Biochemist: The target is a bacterial DUF2750 domain-containing protein.

Target sequence: MLLDRATCDANHRRFIERVVEKEMVWYLSHPAGVANSVSNDDEETTVLMFWSDRAYATRARSNGFEDYEETSMDLFDFLFRWLPGMSEDGVLAGTNWTGDLIGVECDPFELREEIESEMPVELQQNHKDRYDALNK

Starting binder: MKIKKVTVYDKDGNEKESVDFAPIKGRRRFSFVKFSPDWPVGDYKLIVEDEDGERKEFTLPYDYSFAFISLKKILKLFEQ

The predicted pose of the binder on its target:
């Protein structure tokens, strides 16, 4: 149990660091949706899975998601278009889950705050400018 | 009742997306209709068809503030 928690926490921290660095988030897409799992705390709660690297998504794809495709989105779309919708639907985010679908489960707004706290000022300003441009 | 298909049209009647929600093999899917950031702001028309062939039309304003509308939300609209 201690090793599994430490691995999940390390994977989560790596997710935060790398999505800020690469400005890109990977997931498993289908024309009608995305791959999901269920919360360890509540079997009625859906968890949508996201990865910092394509290879991590490929590992999960090989474990029962073969009909899906590794797909990326830019970090702005993730933070401002996906996470708010996930919050509205009451679904959680799983960050860098292993191929066995084990990892940290995040509230969408808390995840956005955590990612934004790691962003350099220049990236924060870029996102603010993009957001303001959409609202004009 | 289950939703079989959703088709999205823009304000000019152009088809932007058509999604079939047929069951898939393997692991589960969170089902939705994706709205592209490339689509212009405006009202979109959703034609929603259930498994029995009944169709209903809904208008959904789009302004970049969301990436998708989930099948769960679409079903709630259909059952009103």
């Amino acid at each position: 149990m201690l090793l599994d928690r430490a691995t999940c926490d390390a994977n989560h921290r790596r997710f935060i660091e790398r999505v800020v660095e690469k400005e890109m988030v990977w997931y498993l897409s289908h024309p009608a949706g995305v791959a999901n799992s269920v919360s360890n705390d509540d079997e009625e709660t859906t968890v949508l899975m996201f990865w910092s690297d394509r290879a991590y998504a490929t590992r999960a794809r090989s474990n029962g998601f073969e009909d899906y495709e590794e797909t990326s989105m830019d970090l702005f779309d993730f933070l401002f278009r996906w996470l708010p919708g996930m919050s509205e639907d009451g679904v959680l985010a799983g960050t860098n889950w292993t191929g066995d679908l084990i990892g940290v489960e995040c509230d969408p707004f808390e995840l956005r705050e955590e990612i934004e706290s790691e962003m350099p000022v220049e990236l924060q300003q870029n996102h603010k400018d993009r957001y303001d441009a959409l609202n004009k | 009742m289950k939703i079989k298909k959703v088709t999205v049209y823009d304000k000019d009647g152009n088809e932007k997306e058509s999604v079939d929600f047929a069951p898939i093999k393997g692991r589960r899917r969170f089902s939705f209709v994706k709205f592209s950031p490339d689509w212009p702001v405006g009202d979109y028309k959703l034609i929603v068809e259930d498994e029995d062939g009944e169709r209903k039309e809904f208008t959904l304003p789009y302004d970049y503030s969301f990436a998708f509308i989930s099948l769960k939300k679409i079903l709630k609209l259909f059952e009103q």

Structural biologist: Every structure and binding outcome here is a computed prediction, and none is measured in an assay.

Biochemist: Following D20V in the binder, how does the design compare with the starting sequence?

Structural biologist: It is predicted to bind comparably, so the start remains the parent sequence. Position 20 lies in the binder's second strand and only grazes target A32, whether it holds a charged aspartate or a hydrophobic valine. Binder I24 and R27 give up some contacts, with no evident cost.

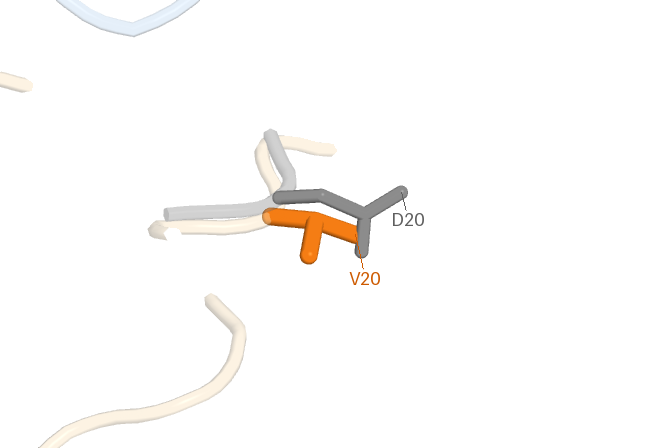
D20V, with the old side chain in gray and the new one in orange; target residues, blue in these close-ups, are too distant to appear here. In every panel, a dashed line is a polar contact in that particular model; the text counts only contacts that most of the models share.

Biochemist: How do you rate Y64K against the parent sequence?

Structural biologist: It probably outperforms it, and Y64K is carried forward. In this binder loop, tyrosine and lysine both rest against target L134 and hydrogen-bond to target R81 through the backbone. Lysine's hydrocarbon stem can stand in for a ring against leucine, but the unchanged contacts don't explain the gain.

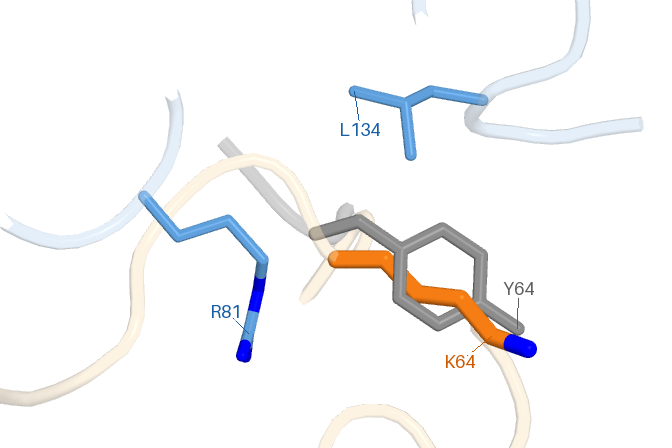
Y64K beside target R81 and L134.

Biochemist: Would the binder bind better or worse after K73L?

Structural biologist: Far worse, the prediction says, so K73 stays. From the binder's helix, that lysine forms a salt bridge with target E88. Leucine has no charge to offer and only brushes target E88 and D89. The likely cost is trading an ion pair for a greasy group beside an acidic patch.

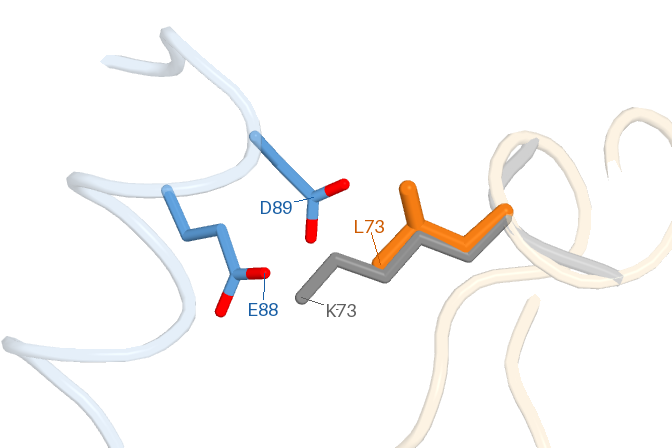
K73L with target E88 and D89.

Biochemist: Would you keep the S65K design or drop it?

Structural biologist: Keep it; predicted binding improves, and it becomes the parent sequence. The short serine in this binder loop hardly reaches target F80, R81 and L134. Lysine lies against Y131 and L134 in a target helix, so its length probably adds useful packing while its charged tip can stay in water. Binder R29 also gains a backbone hydrogen bond to target Y68.

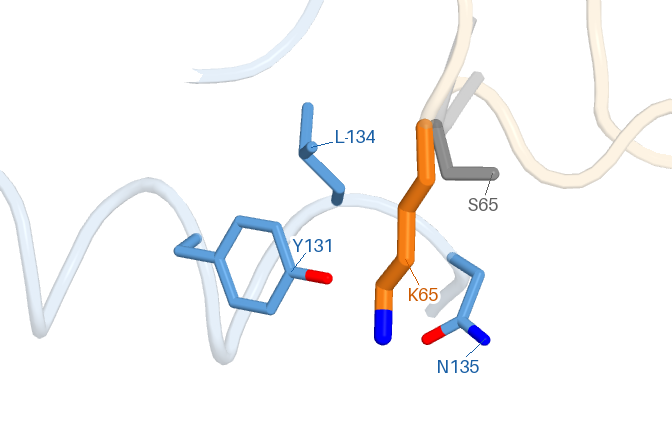
S65K with target Y131, L134 and N135.

Biochemist: How does the binder compare with the parent sequence following F30M?

Structural biologist: It is predicted to bind much worse, so F30 is retained. This residue in the binder's third strand pairs its backbone with target V34 and nestles against target V34, N36, L48, D89 and V91. Methionine preserves the pairing and adds a backbone hydrogen bond to N36, but packs only against L48 and V91. Some contacts of binder I24, R27 and R29 go too. I infer that a thin, flexible chain cannot fill this site as a broad ring does.

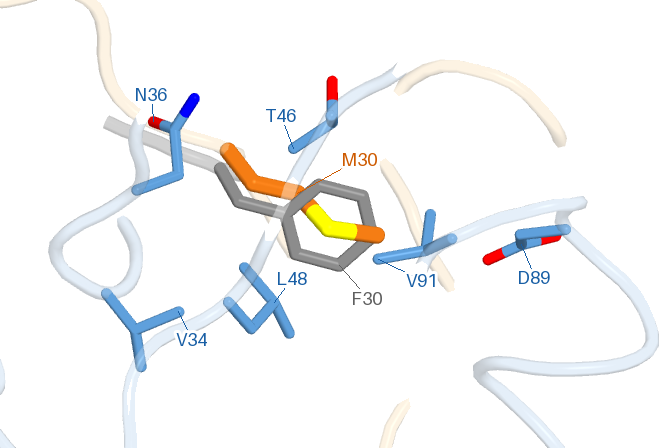
F30M among target V34, N36, T46, L48, D89 and V91.

Biochemist: What is your assessment of A67N?

Structural biologist: It probably underperforms the parent sequence by a wide margin, and alanine stays. In its binder loop, A67 makes a backbone-to-backbone hydrogen bond with target R81 and tucks against target R81 and W82. With asparagine, the binder cannot be placed reliably, so there are no new contacts to interpret. A larger, polar side chain may simply not fit where the backbones come so close.

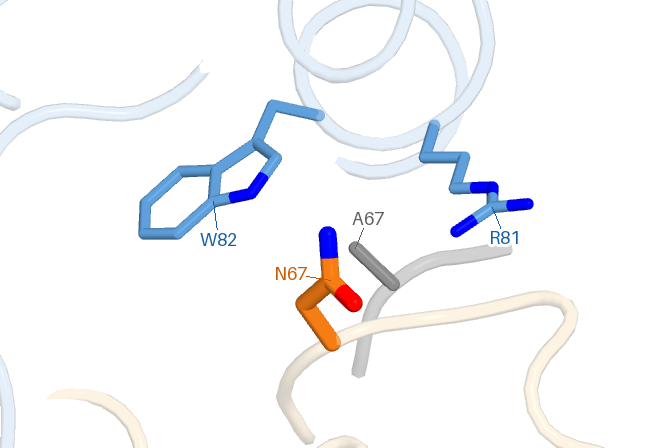
A67N with target R81 and W82.

Biochemist: Would the design bind better or worse after K4V+R29L?

Structural biologist: Better, as modelled, and both substitutions join the parent sequence. Position 4, in the binder's first strand, makes no lasting target contact with either residue. In the third strand, R29 lies against target H30, A32 and G33. Leucine keeps those and adds packing with target V34 and Y68, while its backbone hydrogen bond moves from Y68 to target N36.

Nearby, binder R27 gains a salt bridge with target D67, and binder R28 picks up target N63 and F65, though binder I24 loses its packing. A compact hydrophobic residue plausibly suits this patch, but valine could also help by stabilizing its strand, so neither substitution gets sole credit.

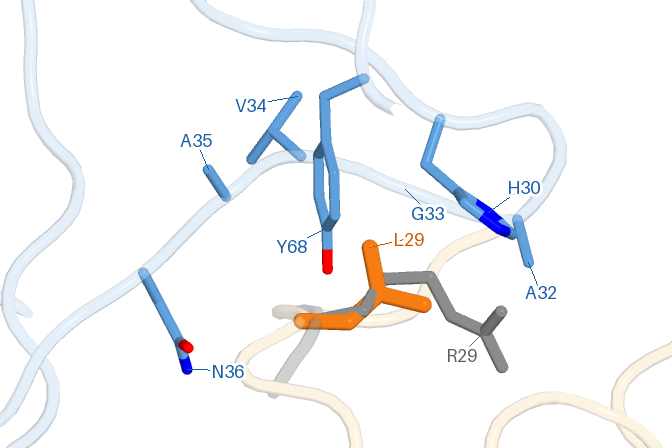
R29L with target H30, A32, G33, V34, A35, N36 and Y68.

Biochemist: Do you keep or drop K65I?

Structural biologist: Drop it; predicted binding suffers badly. Isoleucine loses the lysine's packing against target Y131 and L134 and only skims target F80, R81 and N135. Binder V41 also parts from N135. Since serine and isoleucine both miss what lysine reaches, length seems to matter more than hydrophobicity here, though charge may contribute.

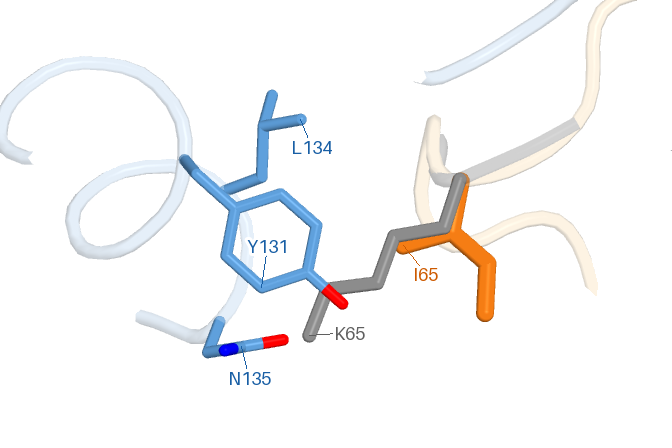
K65I with target Y131, L134 and N135.

Biochemist: After F32M, how does the design stand against the parent sequence?

Structural biologist: It is expected to bind about as well, and the parent sequence keeps F32. In the binder's third strand, either residue pairs its backbone with target A32 and sits against target G33, V34 and W82. Binder K34 trades its hydrogen bond with target Y27 for bonds to the backbone of target H30 and G33. Unlike position 30, this one seems content with a hydrophobic side chain that has no ring.

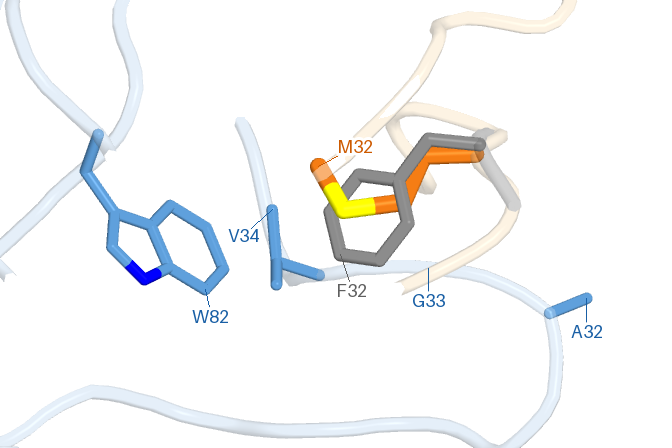
F32M with target A32, G33, V34 and W82.

Biochemist: How do you judge R28N?

Structural biologist: It probably matches the parent sequence, which stays as it is. Asparagine in this binder loop preserves the backbone hydrogen bonds to target N36 and Y68 and the packing against target F65. It loses arginine's hydrogen bond to the backbone of target N63, while binder I24 gains contact with target A32. The main chain appears to do much of the work here.

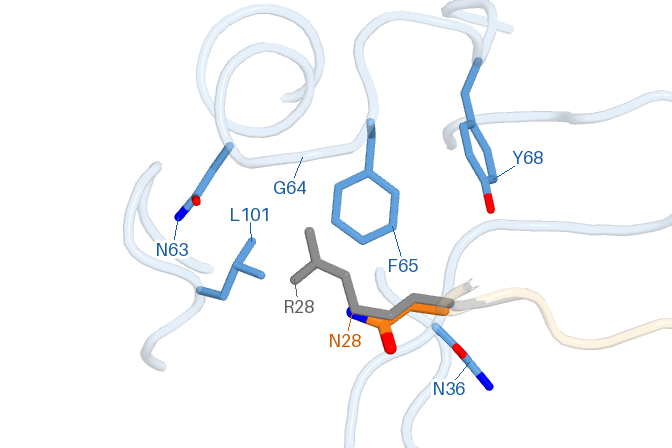
R28N with target N36, N63, G64, F65, Y68 and L101.

Biochemist: Better or worse after F66L+F68R?

Structural biologist: Much worse, going by the prediction, so neither is adopted. Binder loop position 66 keeps its backbone hydrogen bond to target R81. F68, in the binder's sixth strand, covers W82, G85 and M86 on a target helix. Arginine still touches W82 and G85 and gains a salt bridge with target D89, but loses M86. Binder K34 also lets go of target Y27. The new ion pair may be poor compensation for a ring on a nonpolar surface, although F66L could share the blame.

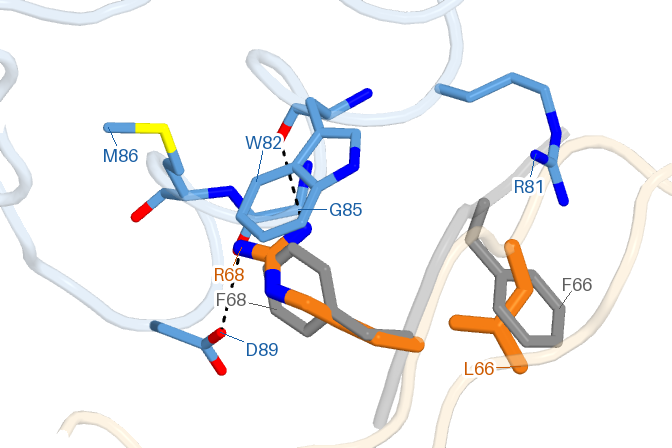
F66L+F68R with target R81, W82, G85, M86 and D89.

Biochemist: And S36F+F68I, keep or drop?

Structural biologist: Drop it; modelled binding falls sharply. Binder loop position 36 has only a glancing contact with target R81 before and after. Isoleucine at 68 holds on to target W82 but loses G85 and M86, so being hydrophobic is apparently not enough to cover that surface. Both designs that replace F68 lose M86, which points to the ring, but each carries another substitution that could matter.

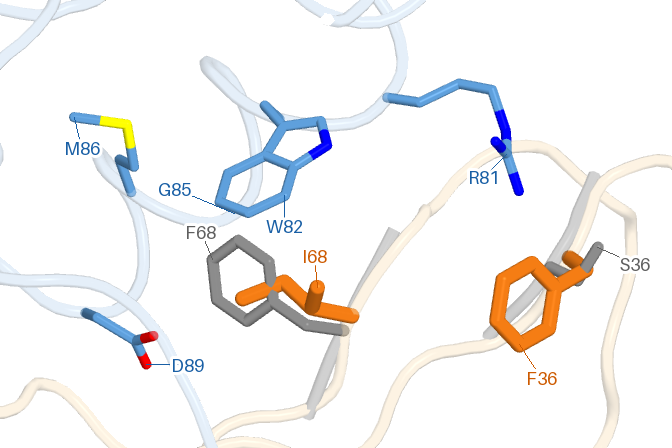
S36F+F68I with target R81, W82, G85, M86 and D89.

Biochemist: How does F21M+L29T compare with the parent sequence?

Structural biologist: It is predicted to bind far worse and is set aside. F21, in a binder loop, leans on target A32, whereas methionine makes no consistent contact. Threonine at 29 keeps the backbone bond to target N36 and hydrogen-bonds to target Y68, but its packing shrinks to target G33 alone. Binder F68 also slips off target M86. Lost nonpolar contact is the likely cause, though I can't apportion it between the substitutions.

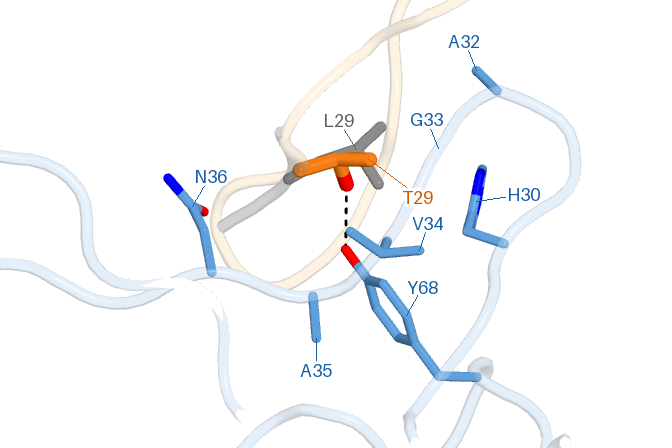
L29T with target H30, A32, G33, V34, A35, N36 and Y68.

Biochemist: How would you evaluate F30S+F32N?

Structural biologist: It probably falls far short of the parent sequence, so both phenylalanines stay. They pair the binder's strand with target V34 and A32, and their rings reach target L48, V91 and W82. With serine and asparagine, no trustworthy binding arrangement emerges. Small polar residues could in principle make the same backbone bonds, which suggests that the pairing needs hydrophobic support. Their separate effects are unknown.

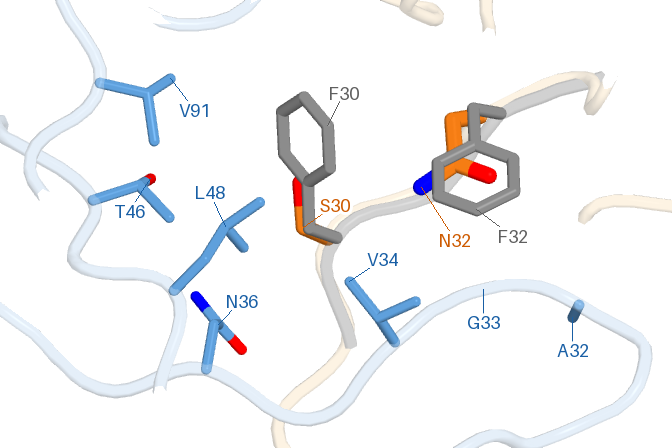
F30S+F32N with target A32, G33, V34, N36, T46, L48 and V91.

Biochemist: After F21Y, would the binder bind better or worse?

Structural biologist: Neither; predicted binding is similar, and F21 remains. Tyrosine rests against target A32 just as phenylalanine does, so the extra hydroxyl seems to be tolerated. Binder K72 gains a hydrogen bond to the backbone of target D89, without a clear benefit.

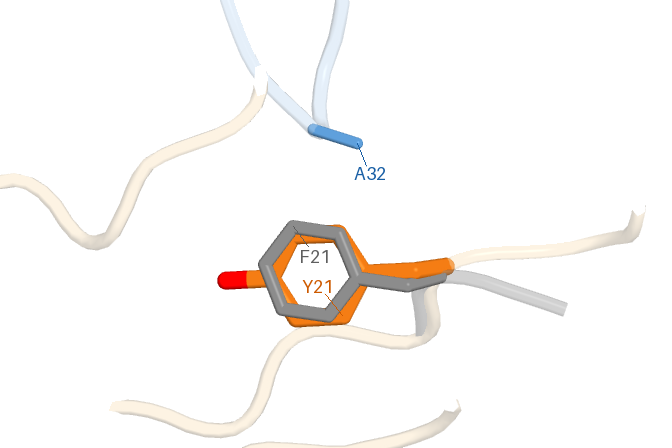
F21Y beside target A32.

Biochemist: Would you keep R27P or drop it?

Structural biologist: Either way; predicted binding doesn't shift, so the parent sequence keeps R27. Proline gives up this binder loop's salt bridge with target D67 and makes a backbone hydrogen bond to target N36. That bond, or a stiffer loop, may offset the loss. This ion pair looks more dispensable than the one made by binder K73.

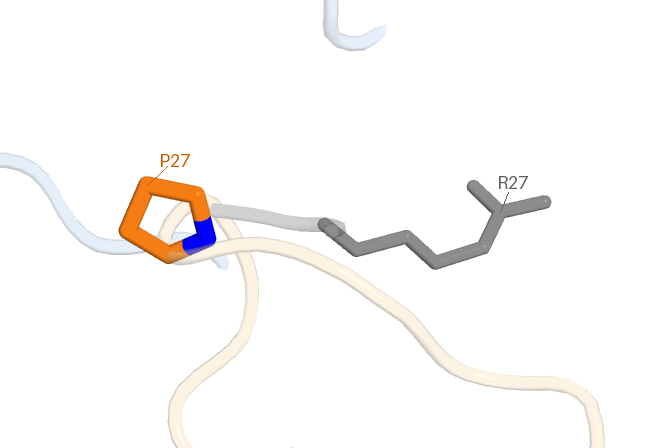
R27P, with the old binder laid onto the new pose and no target residue near enough to be drawn.

Biochemist: Which design is best overall?

Structural biologist: The one carrying K4V+R29L+Y64K+S65K. It is predicted to bind far better than the start, with a confidently modelled interface.

Final binder: MKIVKVTVYDKDGNEKESVDFAPIKGRRLFSFVKFSPDWPVGDYKLIVEDEDGERKEFTLPYDKKFAFISLKKILKLFEQ

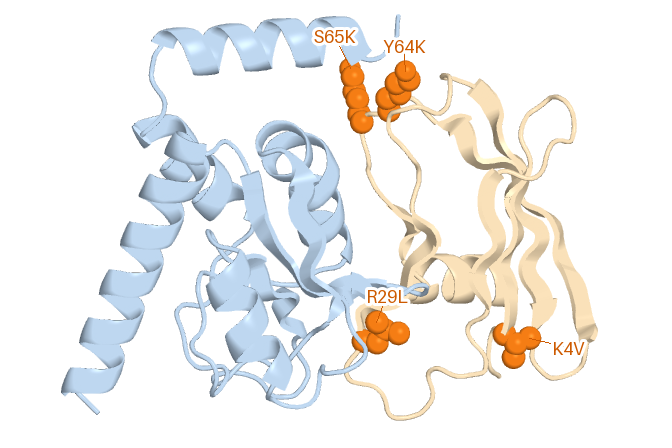
The final complex, with the target in pale blue, the binder in pale orange and the side chains that differ from the start as orange spheres.

Biochemist: So what does this target want from a binder?

Structural biologist: The predictions favor a strand that pairs with target A32 and V34, backed by hydrophobic side chains. That means phenylalanine at binder position 30, facing target L48 and V91, phenylalanine or methionine at 32, and probably leucine at 29.

Along the target's helices, they favor a small alanine at binder 67 against target R81 and W82, and probably phenylalanine at 68 over target W82, G85 and M86. Lysine is preferred at binder 64 and 65, near target L134, and at 73, opposite target E88. Binder positions 20, 27 and 28 tolerate the substitutions tried, and 21 accepts phenylalanine or tyrosine.

The changes to avoid, by these predictions, are removing the ring at 30, making 30 and 32 both small and polar, putting asparagine at 67, and swapping the lysine at 65 or 73 for a shorter, branched hydrophobic residue.